User: The target is a cyanobacterial methyltransferase type 12, possibly just one domain of it: MLEANGLASWFKEEQQKTENWYLASSNPYQQSGWGSTPARWRCVREVILTAVNKNGSFLDVGCANGLLLESLIQWASEQKIQLIPYGIDISSRLIELACQRLPDFTNNFAIANALYWRSTTQYDFIHTLLEYVPSQLHSDYIQQLFNTVKQGGRLIISSYSNRSRQQQTFDVVQYLKQLGYPVAGNASTQEEDGWILTRVAWIEKR

The starting binder is a nanobody: QVQLQESGGGLVQAGGSLRLSCAASGSVSSDDPMGWYRQAPGKQREFVAISFVEARQYAGSVKGRFTISRDNAKNTVYLQMNSLEPEDTAVYYCNVRGERDNYWGQGTQVTVSA

Backbone model:
């Protein structure tokens, strides 16, 4: 009871913080958590596609206003890969924006808490960041999402830096190895001076 | 239209170095990302590195060993490959990310002997 109430309070506070930051403006990049120029959006996010090796479904867990999904679909199609977007987010306001952004896929979006959400559908690719749940639940979170990946599919985990706060990316590769997951691959985006903007790692379902 | 010409491939012993070049002709902007993918026998094509304006992306398997750079005046991207391993053996393909499509070169073979 108390653990469940404390966890619910944690998610409510995180939802409030996200909505305060993301919805402070009508700028679609800010509504996806990005505080820099649109020109840099591609260089710091396209690295996620390194994990995408075939046509398939792509679930973004914590999809915000759907801008990342829209971008990944477009960038993948430029490489002759067709992705079908799916998204969940705890914020109903951000999901509404995602549906407006991707109106042909409205039924593929859901308002849900990522930790408790369960799907009868499996996906070729699932993308998330670990910061969406408390750190003590990371192992359970990863396993839950991995169970929802199709055979031959991939769970993709990203970490973004915050350079203005001197917060470097989380080393997702080392973390997954420490938890005993066989990392199938990884990639990163860095500035010319070596600052890492994004790390991506993925595990593969046999 | 964009045409891509790779060069610099070859045979090298493990621990050695090679530098690949890719010159783009046609409608290429300095803002169009340029980079490299590779395909080893019996494997899927995989990402190696790509150069964006003032940012670089690397596959984890090559980070720290390979460096991508670009000469915008020549519309040419380079891949400096150091500390080569036999697992780096592949055909390396140049890539330009255009506004509506990607463009690919014909590839250059890199072979790393033990």
């Amino acid at each position: 009871m108390l653990e469940a109430n404390g966890l619910a309070s944690w998610f409510k506070e995180e939802q409030q913080k996200t909505e305060n930051w993301y919805l402070a403006s009508s700028n679609p990049y800010q509504q996806s958590g990005w505080g820099s120029t649109p020109a840099r959006w591609r260089c710091v996010r396209e690295v996620i596609l390194t994990a995408v090796n075939k046509n398939g479904s792509f679930l973004d867990v914590g999809c915000a206003n759907g801008l990342l999904l829209e971008s990944l679909i477009q960038w993948a199609s430029e490489q002759k890969i067709q992705l079908i977007p799916y998204g969940i987010d705890i914020s109903s306001r951000l999901i509404e924006l995602a549906c407006q952004r991707l109106p042909d896929f409205t039924n593929n979006f859901a308002i849900a808490n990522a930790l408790y959400w369960r799907s009868t559908t499996q996906y070729d690719f699932i993308h998330t960041l670990l910061e969406y749940v408390p750190s003590q639940l990371h192992s359970d979170y990863i396993q839950q999402l991995f169970n929802t990946v199709k055979q031959g599919g991939r769970l993709i985990i990203s970490s973004y830096s915050n350079r203005s706060r001197q917060q470097q990316t989380f080393d997702v590769v080392q973390y997954l190895k420490q938890l005993g997951y066989p990392v199938a691959g990884n990639a990163s985006t860095q500035e010319e001076d070596g600052w890492i903007l994004t790390r991506v790692a993925w595990i593969e379902k046999r | 239209q964009v045409q891509l010409q790779e060069s610099g491939g070859g045979l090298v012993q493990a621990g050695g170095s090679l530098r690949l070049s890719c010159a783009a002709s046609g409608s290429v902007s300095s803002d169009d990302p340029m980079g490299w993918y590779r395909q080893a026998p019996g494997k899927q094509r995989e990402f190696v590195a790509i150069s964006f304006v003032e940012a670089r992306q690397y596959a984890g398997s090559v980070k720290g060993r390979f460096t991508i750079s670009r000469d915008n005046a020549k519309n040419t991207v380079y891949l400096q490959m150091n500390s080569l391993e036999p697992e780096d053996t592949a055909v390396y393909y140049c890539n330009v990310r255009g506004e509506r499509d990607n463009y690919w070169g014909q590839g250059t073979q890199v072979t790393v002997s033990a």

How does it sit on the target?

Expert: The structures and outcomes here all come from a computer model, so they are plausible but untested. Numbering is sequential along each chain, not an antibody scheme.

The binder's Arg56, Tyr58 and Gly60 pair backbone to backbone with a target strand, at Gln190, Ser188 and Asn186. Its Phe52, Ala55 and Phe47 rest on a helical face running from the target's Arg42 to Thr50. From CDR3, Arg97 and Asp101 form salt bridges with the target's Glu46 and Lys80.

User: What does F52Y do in CDR2?

Expert: The binder's Phe52 lies against the target's Arg42, Cys43 and Glu46. The mutant outperforms the start by a wide margin in silico and becomes the working design. Tyr52 still packs on Arg42 and Cys43 and now hydrogen-bonds to Glu46. That bond probably outweighs one lost between the binder's Asn102 and the target's Glu78 backbone.

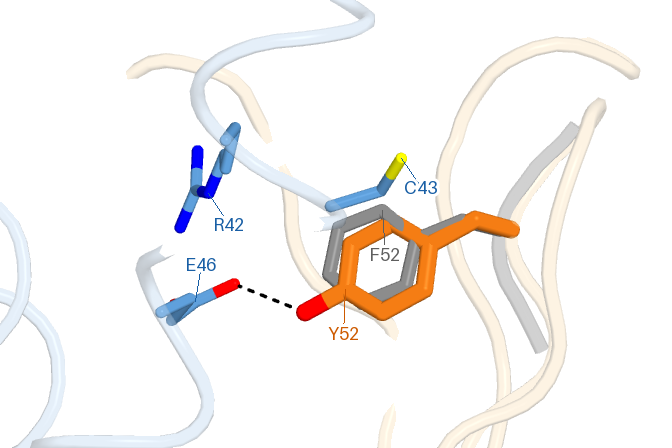
F52Y beside Arg42, Cys43 and Glu46, with the old side chain gray, the new one orange and target residues blue. Here and below, any dashes link polar atoms that lie close in one sampled model; the discussion ignores those that don't recur across predictions.

User: And E54G, in the same loop?

Expert: In the working design, Glu54 forms a salt bridge with the target's Arg40. The model finds this mutant more likely to bind, so the change is kept. Gly54 trades the bridge for a backbone hydrogen bond with the target's Glu192. Glycine's flexibility may let the loop extend its pairing along the strand.

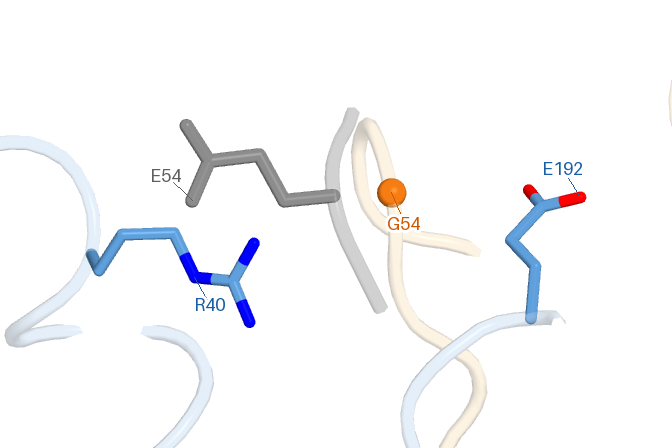
E54G with the target's Arg40 and Glu192.

User: What about R56T?

Expert: Arg56 pairs with the target's Gln190 backbone and makes a salt bridge to Glu192. Predicted performance is about the same, and arginine stays. Thr56 keeps the backbone bond without the bridge, suggesting that the charge contributes little.

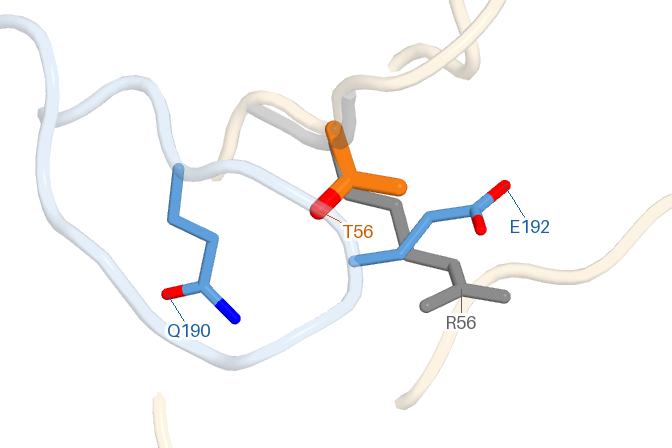
R56T near the target's Gln190 and Glu192.

User: Next door, how does Q57Y fare?

Expert: Gln57 sits between the target's helix and strand, touching Val47 and Thr189 and hydrogen-bonding to the latter. The mutant badly underperforms the working design in silico. The model cannot place it with confidence, perhaps because a rigid ring is too bulky for this gap.

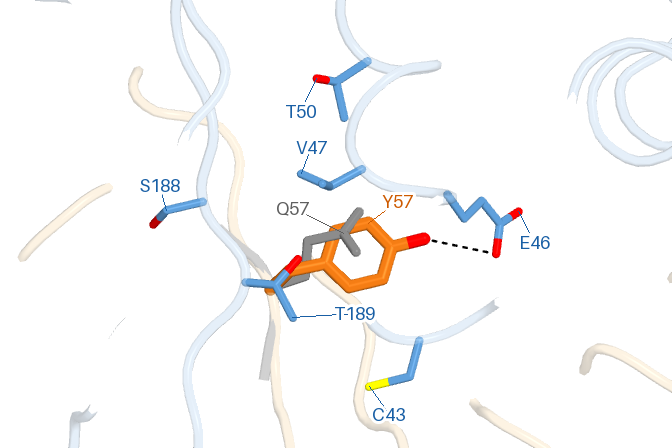
Q57Y among the target's Cys43, Glu46, Val47, Thr50, Ser188 and Thr189.

User: What happens with Y52S?

Expert: Tyr52 covers the target's Arg42 and Cys43 and bonds to Glu46. By the model, the mutant is far less likely to bind. Ser52 makes no lasting contact, and the binder's Arg97 stops packing on Glu46. Serine has a hydroxyl too, but apparently lacks the reach to use it.

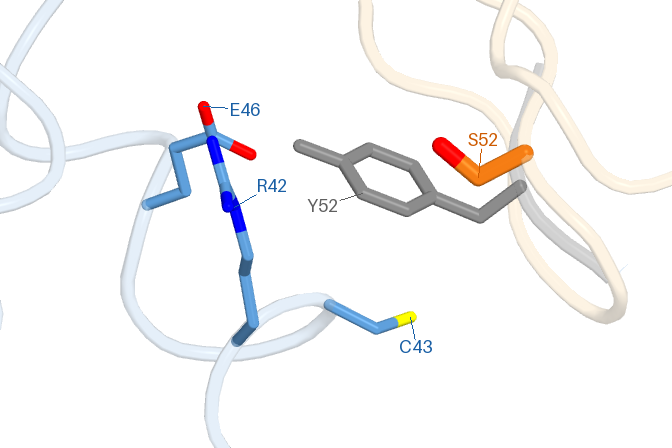
Y52S with the target's Arg42, Cys43 and Glu46.

User: And Y52D?

Expert: This replaces the same ring and its bond to the target's Glu46. It also falls far behind in silico, so Tyr52 remains. No reliable pose emerges. Aspartate offers little packing surface, and Glu46 may repel it despite the nearby Arg42.

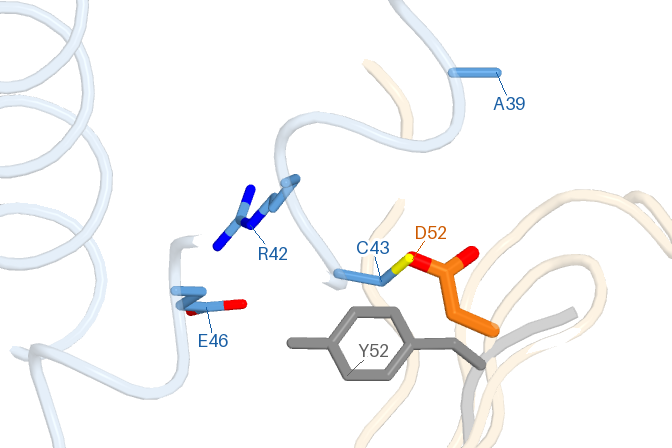
Y52D with the target's Ala39, Arg42, Cys43 and Glu46.

User: What does A59F do at the end of CDR2?

Expert: Ala59 only grazes the target's Asn186 and Ala187. The mutant underperforms the working design in silico and is dropped. Phe59 reaches the target's Trp202, but the binder's Asn102 no longer packs on Glu78. Accommodating the ring may disturb the fit elsewhere.

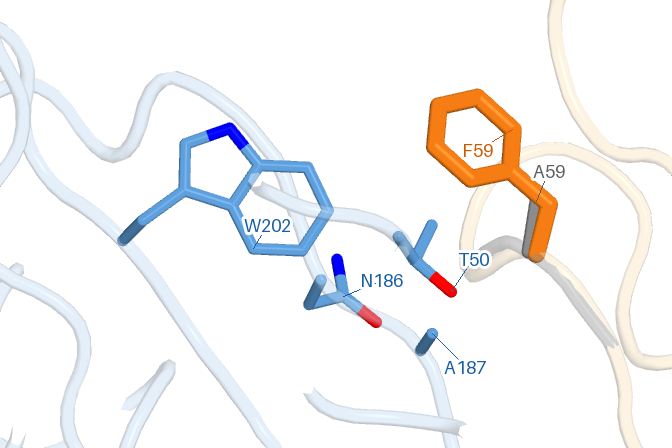
A59F near the target's Thr50, Asn186, Ala187 and Trp202.

User: How about A55S?

Expert: Ala55 rests on the target's Cys43. Binding becomes much less likely, by the model, so alanine stays. Ser55 merely brushes Cys43 and surrounding residues, including Thr189 and Leu197. A plausible cost is tucking a hydroxyl away from water without a good partner.

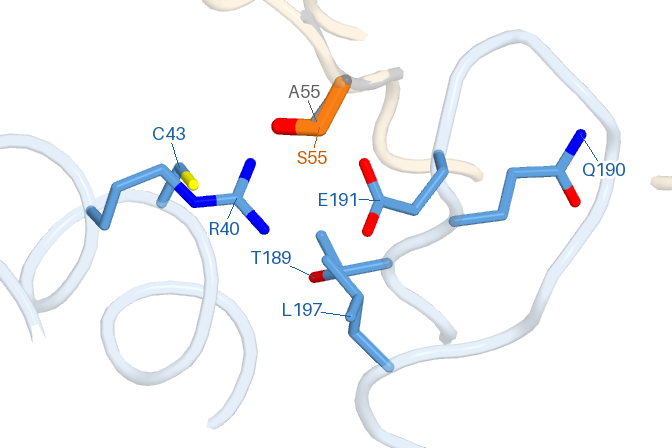
A55S among the target's Arg40, Cys43, Thr189, Gln190, Glu191 and Leu197.

User: What comes of Q57A?

Expert: Gln57 packs on the target's Val47 and Thr189, with a hydrogen bond to Thr189. In silico the mutant greatly outperforms the working design and replaces it, so Tyr52, Gly54 and Ala57 go forward. Ala57 retains only the packing on Thr189, while the binder's Arg97 gains packing on the target's Arg42. Together with the tyrosine result, this suggests a tight gap where a small residue lets the binder settle.

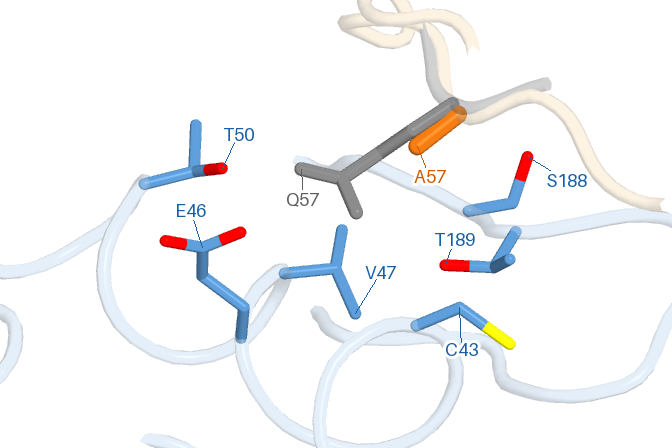
Q57A among the target's Cys43, Glu46, Val47, Thr50, Ser188 and Thr189.

User: How does Y52L compare with that design?

Expert: Tyr52 still packs on the target's Arg42 and Cys43 and bonds to Glu46. The model rates the mutant far less likely to bind. Leu52 holds only Cys43, and hydrogen bonds from the binder's Tyr37 to Gln79 and Gly54 to Glu192 disappear. A hydrophobic side chain alone seems insufficient, whereas tyrosine supplies both a flat ring and a donor.

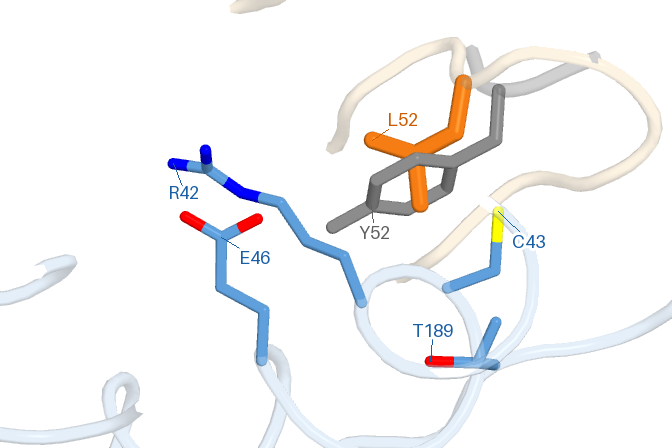
Y52L with the target's Arg42, Cys43, Glu46 and Thr189.

User: What about A59V?

Expert: Ala59 has just its faint contact with the target's Asn186 and Ala187. The mutant performs on a par with the working design in silico and is not adopted. Val59 packs on the target's Thr50. There seems to be room for modest bulk, though no reward for it.

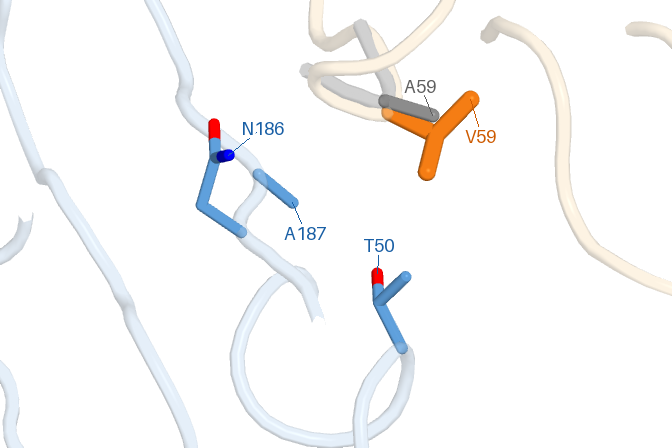
A59V near the target's Thr50, Asn186 and Ala187.

User: And R56V?

Expert: Arg56 now holds the target only through its backbone bond with Gln190. The modelled chance of binding hardly moves, and arginine remains. Val56 preserves that bond and packs on Gln190. As with threonine, the backbone appears to be what counts.

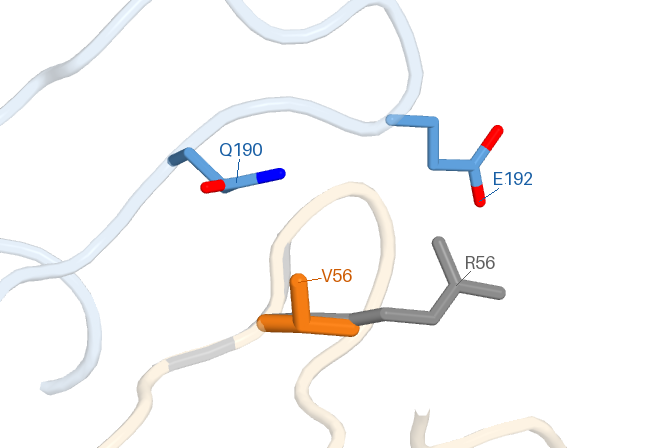
R56V near the target's Gln190 and Glu192.

User: Over in CDR3, what does G98L do?

Expert: Gly98 skims the target's Arg42 and Glu78. The mutant comes out level in silico, leaving the working design unchanged. Leu98 finds no stable contact, and although the binder's Arg100 now packs on and hydrogen-bonds to the target's Gln74, that brings no evident benefit.

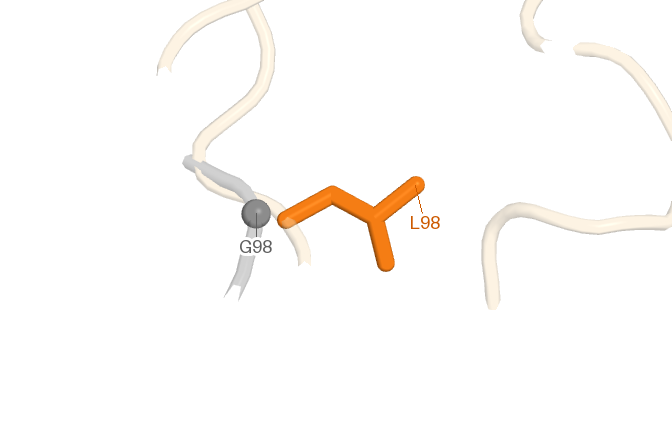
G98L, with no target residue close enough to draw.

User: And its neighbor, with E99H?

Expert: Glu99 is only marginally in contact with the target's Glu78. By the model, the mutant is about as likely to bind, and it is not kept. His99 stays just as peripheral, probably too far out for its charge to matter.

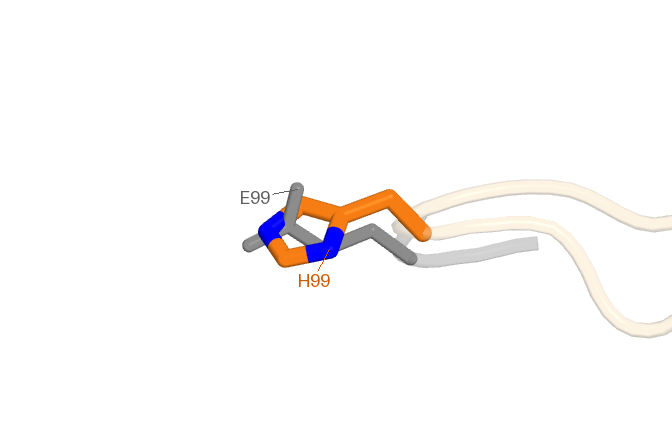
E99H, with no target residue near enough to show.

User: Back in CDR2, what about R56P?

Expert: Arg56 contributes its backbone pairing with the target's Gln190. This mutant underperforms sharply in silico. Pro56 bonds to Thr189 through its backbone instead, and the binder shifts. Some new packing appears, but its Tyr52 leaves Cys43, and its Tyr37 and Gln44 lose their bonds to Gln79 and Asn53. Proline is rigid and has no backbone NH, which likely spoils the pairing that threonine and valine preserve.

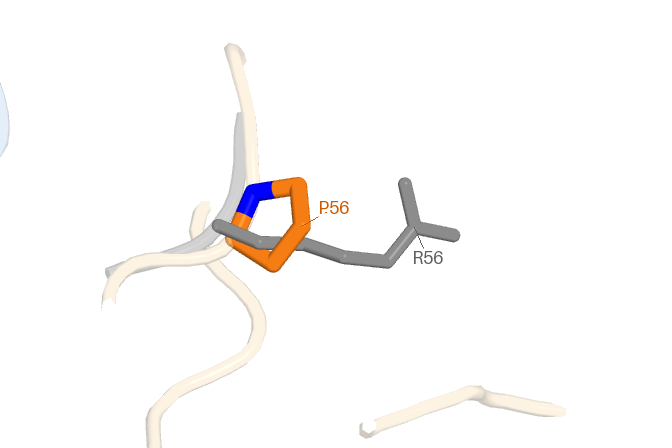
R56P, with the earlier binder overlaid on the mutant's pose and no target residue close enough to draw.

User: What does R97D do in CDR3?

Expert: Arg97 packs on the target's Arg42 and Glu46, forming a salt bridge with Glu46 while lying near Arg42's positive charge. The mutant is much less likely to bind, by the model, and arginine stays. Its position on the target is uncertain. Aspartate probably loses the long side chain's packing and turns attraction to Glu46 into repulsion.

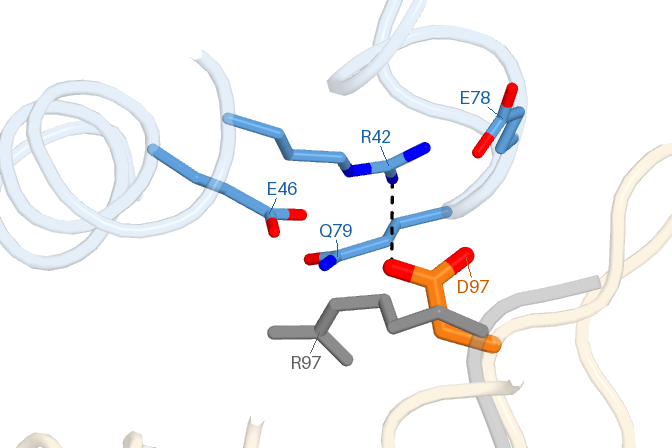
R97D with the target's Arg42, Glu46, Glu78 and Gln79.

User: And Y58I?

Expert: Tyr58 pairs with the target's Ser188 backbone. In silico there is little to choose between mutant and working design, so tyrosine remains. Ile58 keeps the pairing, although the binder's Lys63 loses its bond to Gln190. The ring appears dispensable here.

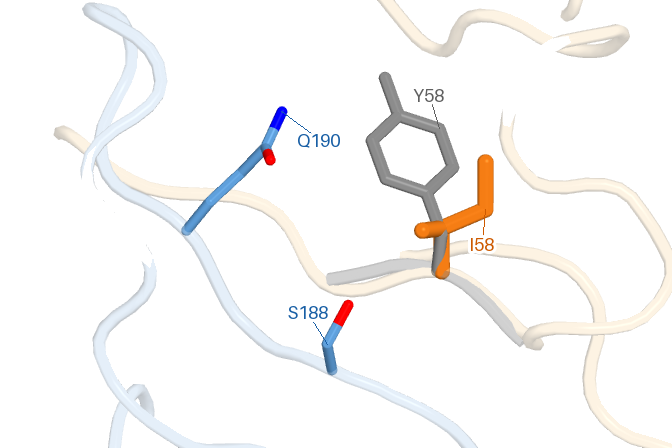
Y58I near the target's Ser188 and Gln190.

User: Which design comes out best overall?

Expert: The one carrying F52Y, E54G and Q57A, which far outperforms the start in silico and has a confidently predicted interface.

Its sequence is: QVQLQESGGGLVQAGGSLRLSCAASGSVSSDDPMGWYRQAPGKQREFVAISYVGARAYAGSVKGRFTISRDNAKNTVYLQMNSLEPEDTAVYYCNVRGERDNYWGQGTQVTVSA

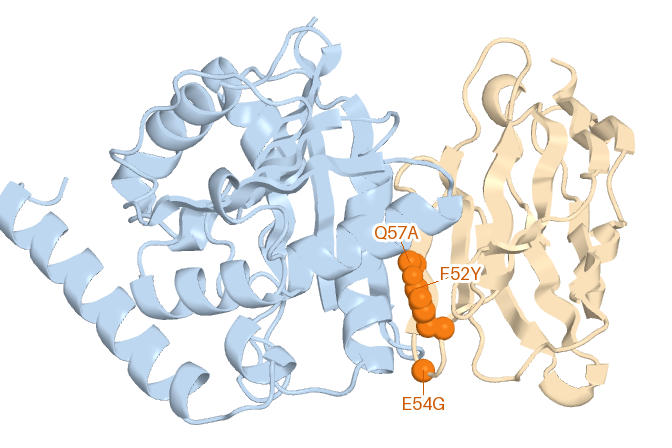
The final complex, with the target pale blue, the binder pale orange and side chains that differ from the start as orange spheres.

User: So what does this target want from a binder?

Expert: The predictions favor backbone pairing along the target's Asn186 to Glu192, through binder positions 54, 56, 58 and 60, with glycine preferred to glutamate at 54. Side chains matter less at 56 and 58, provided the pairing survives, so avoid proline at 56.

Against the helix, they favor Tyr52 to cover the target's Arg42 and Cys43 and bond to Glu46, and Arg97 to pair with that same glutamate. Aspartate at either position is disfavored, as are serine and leucine at 52.

Between helix and strand, they favor small nonpolar residues, with Ala55 on the target's Cys43 and Ala57 on Thr189. Avoid serine at 55 and large rings at 57 or 59, though 59 tolerates valine. The changes tried at the peripheral positions 98 and 99 offer no predicted gain.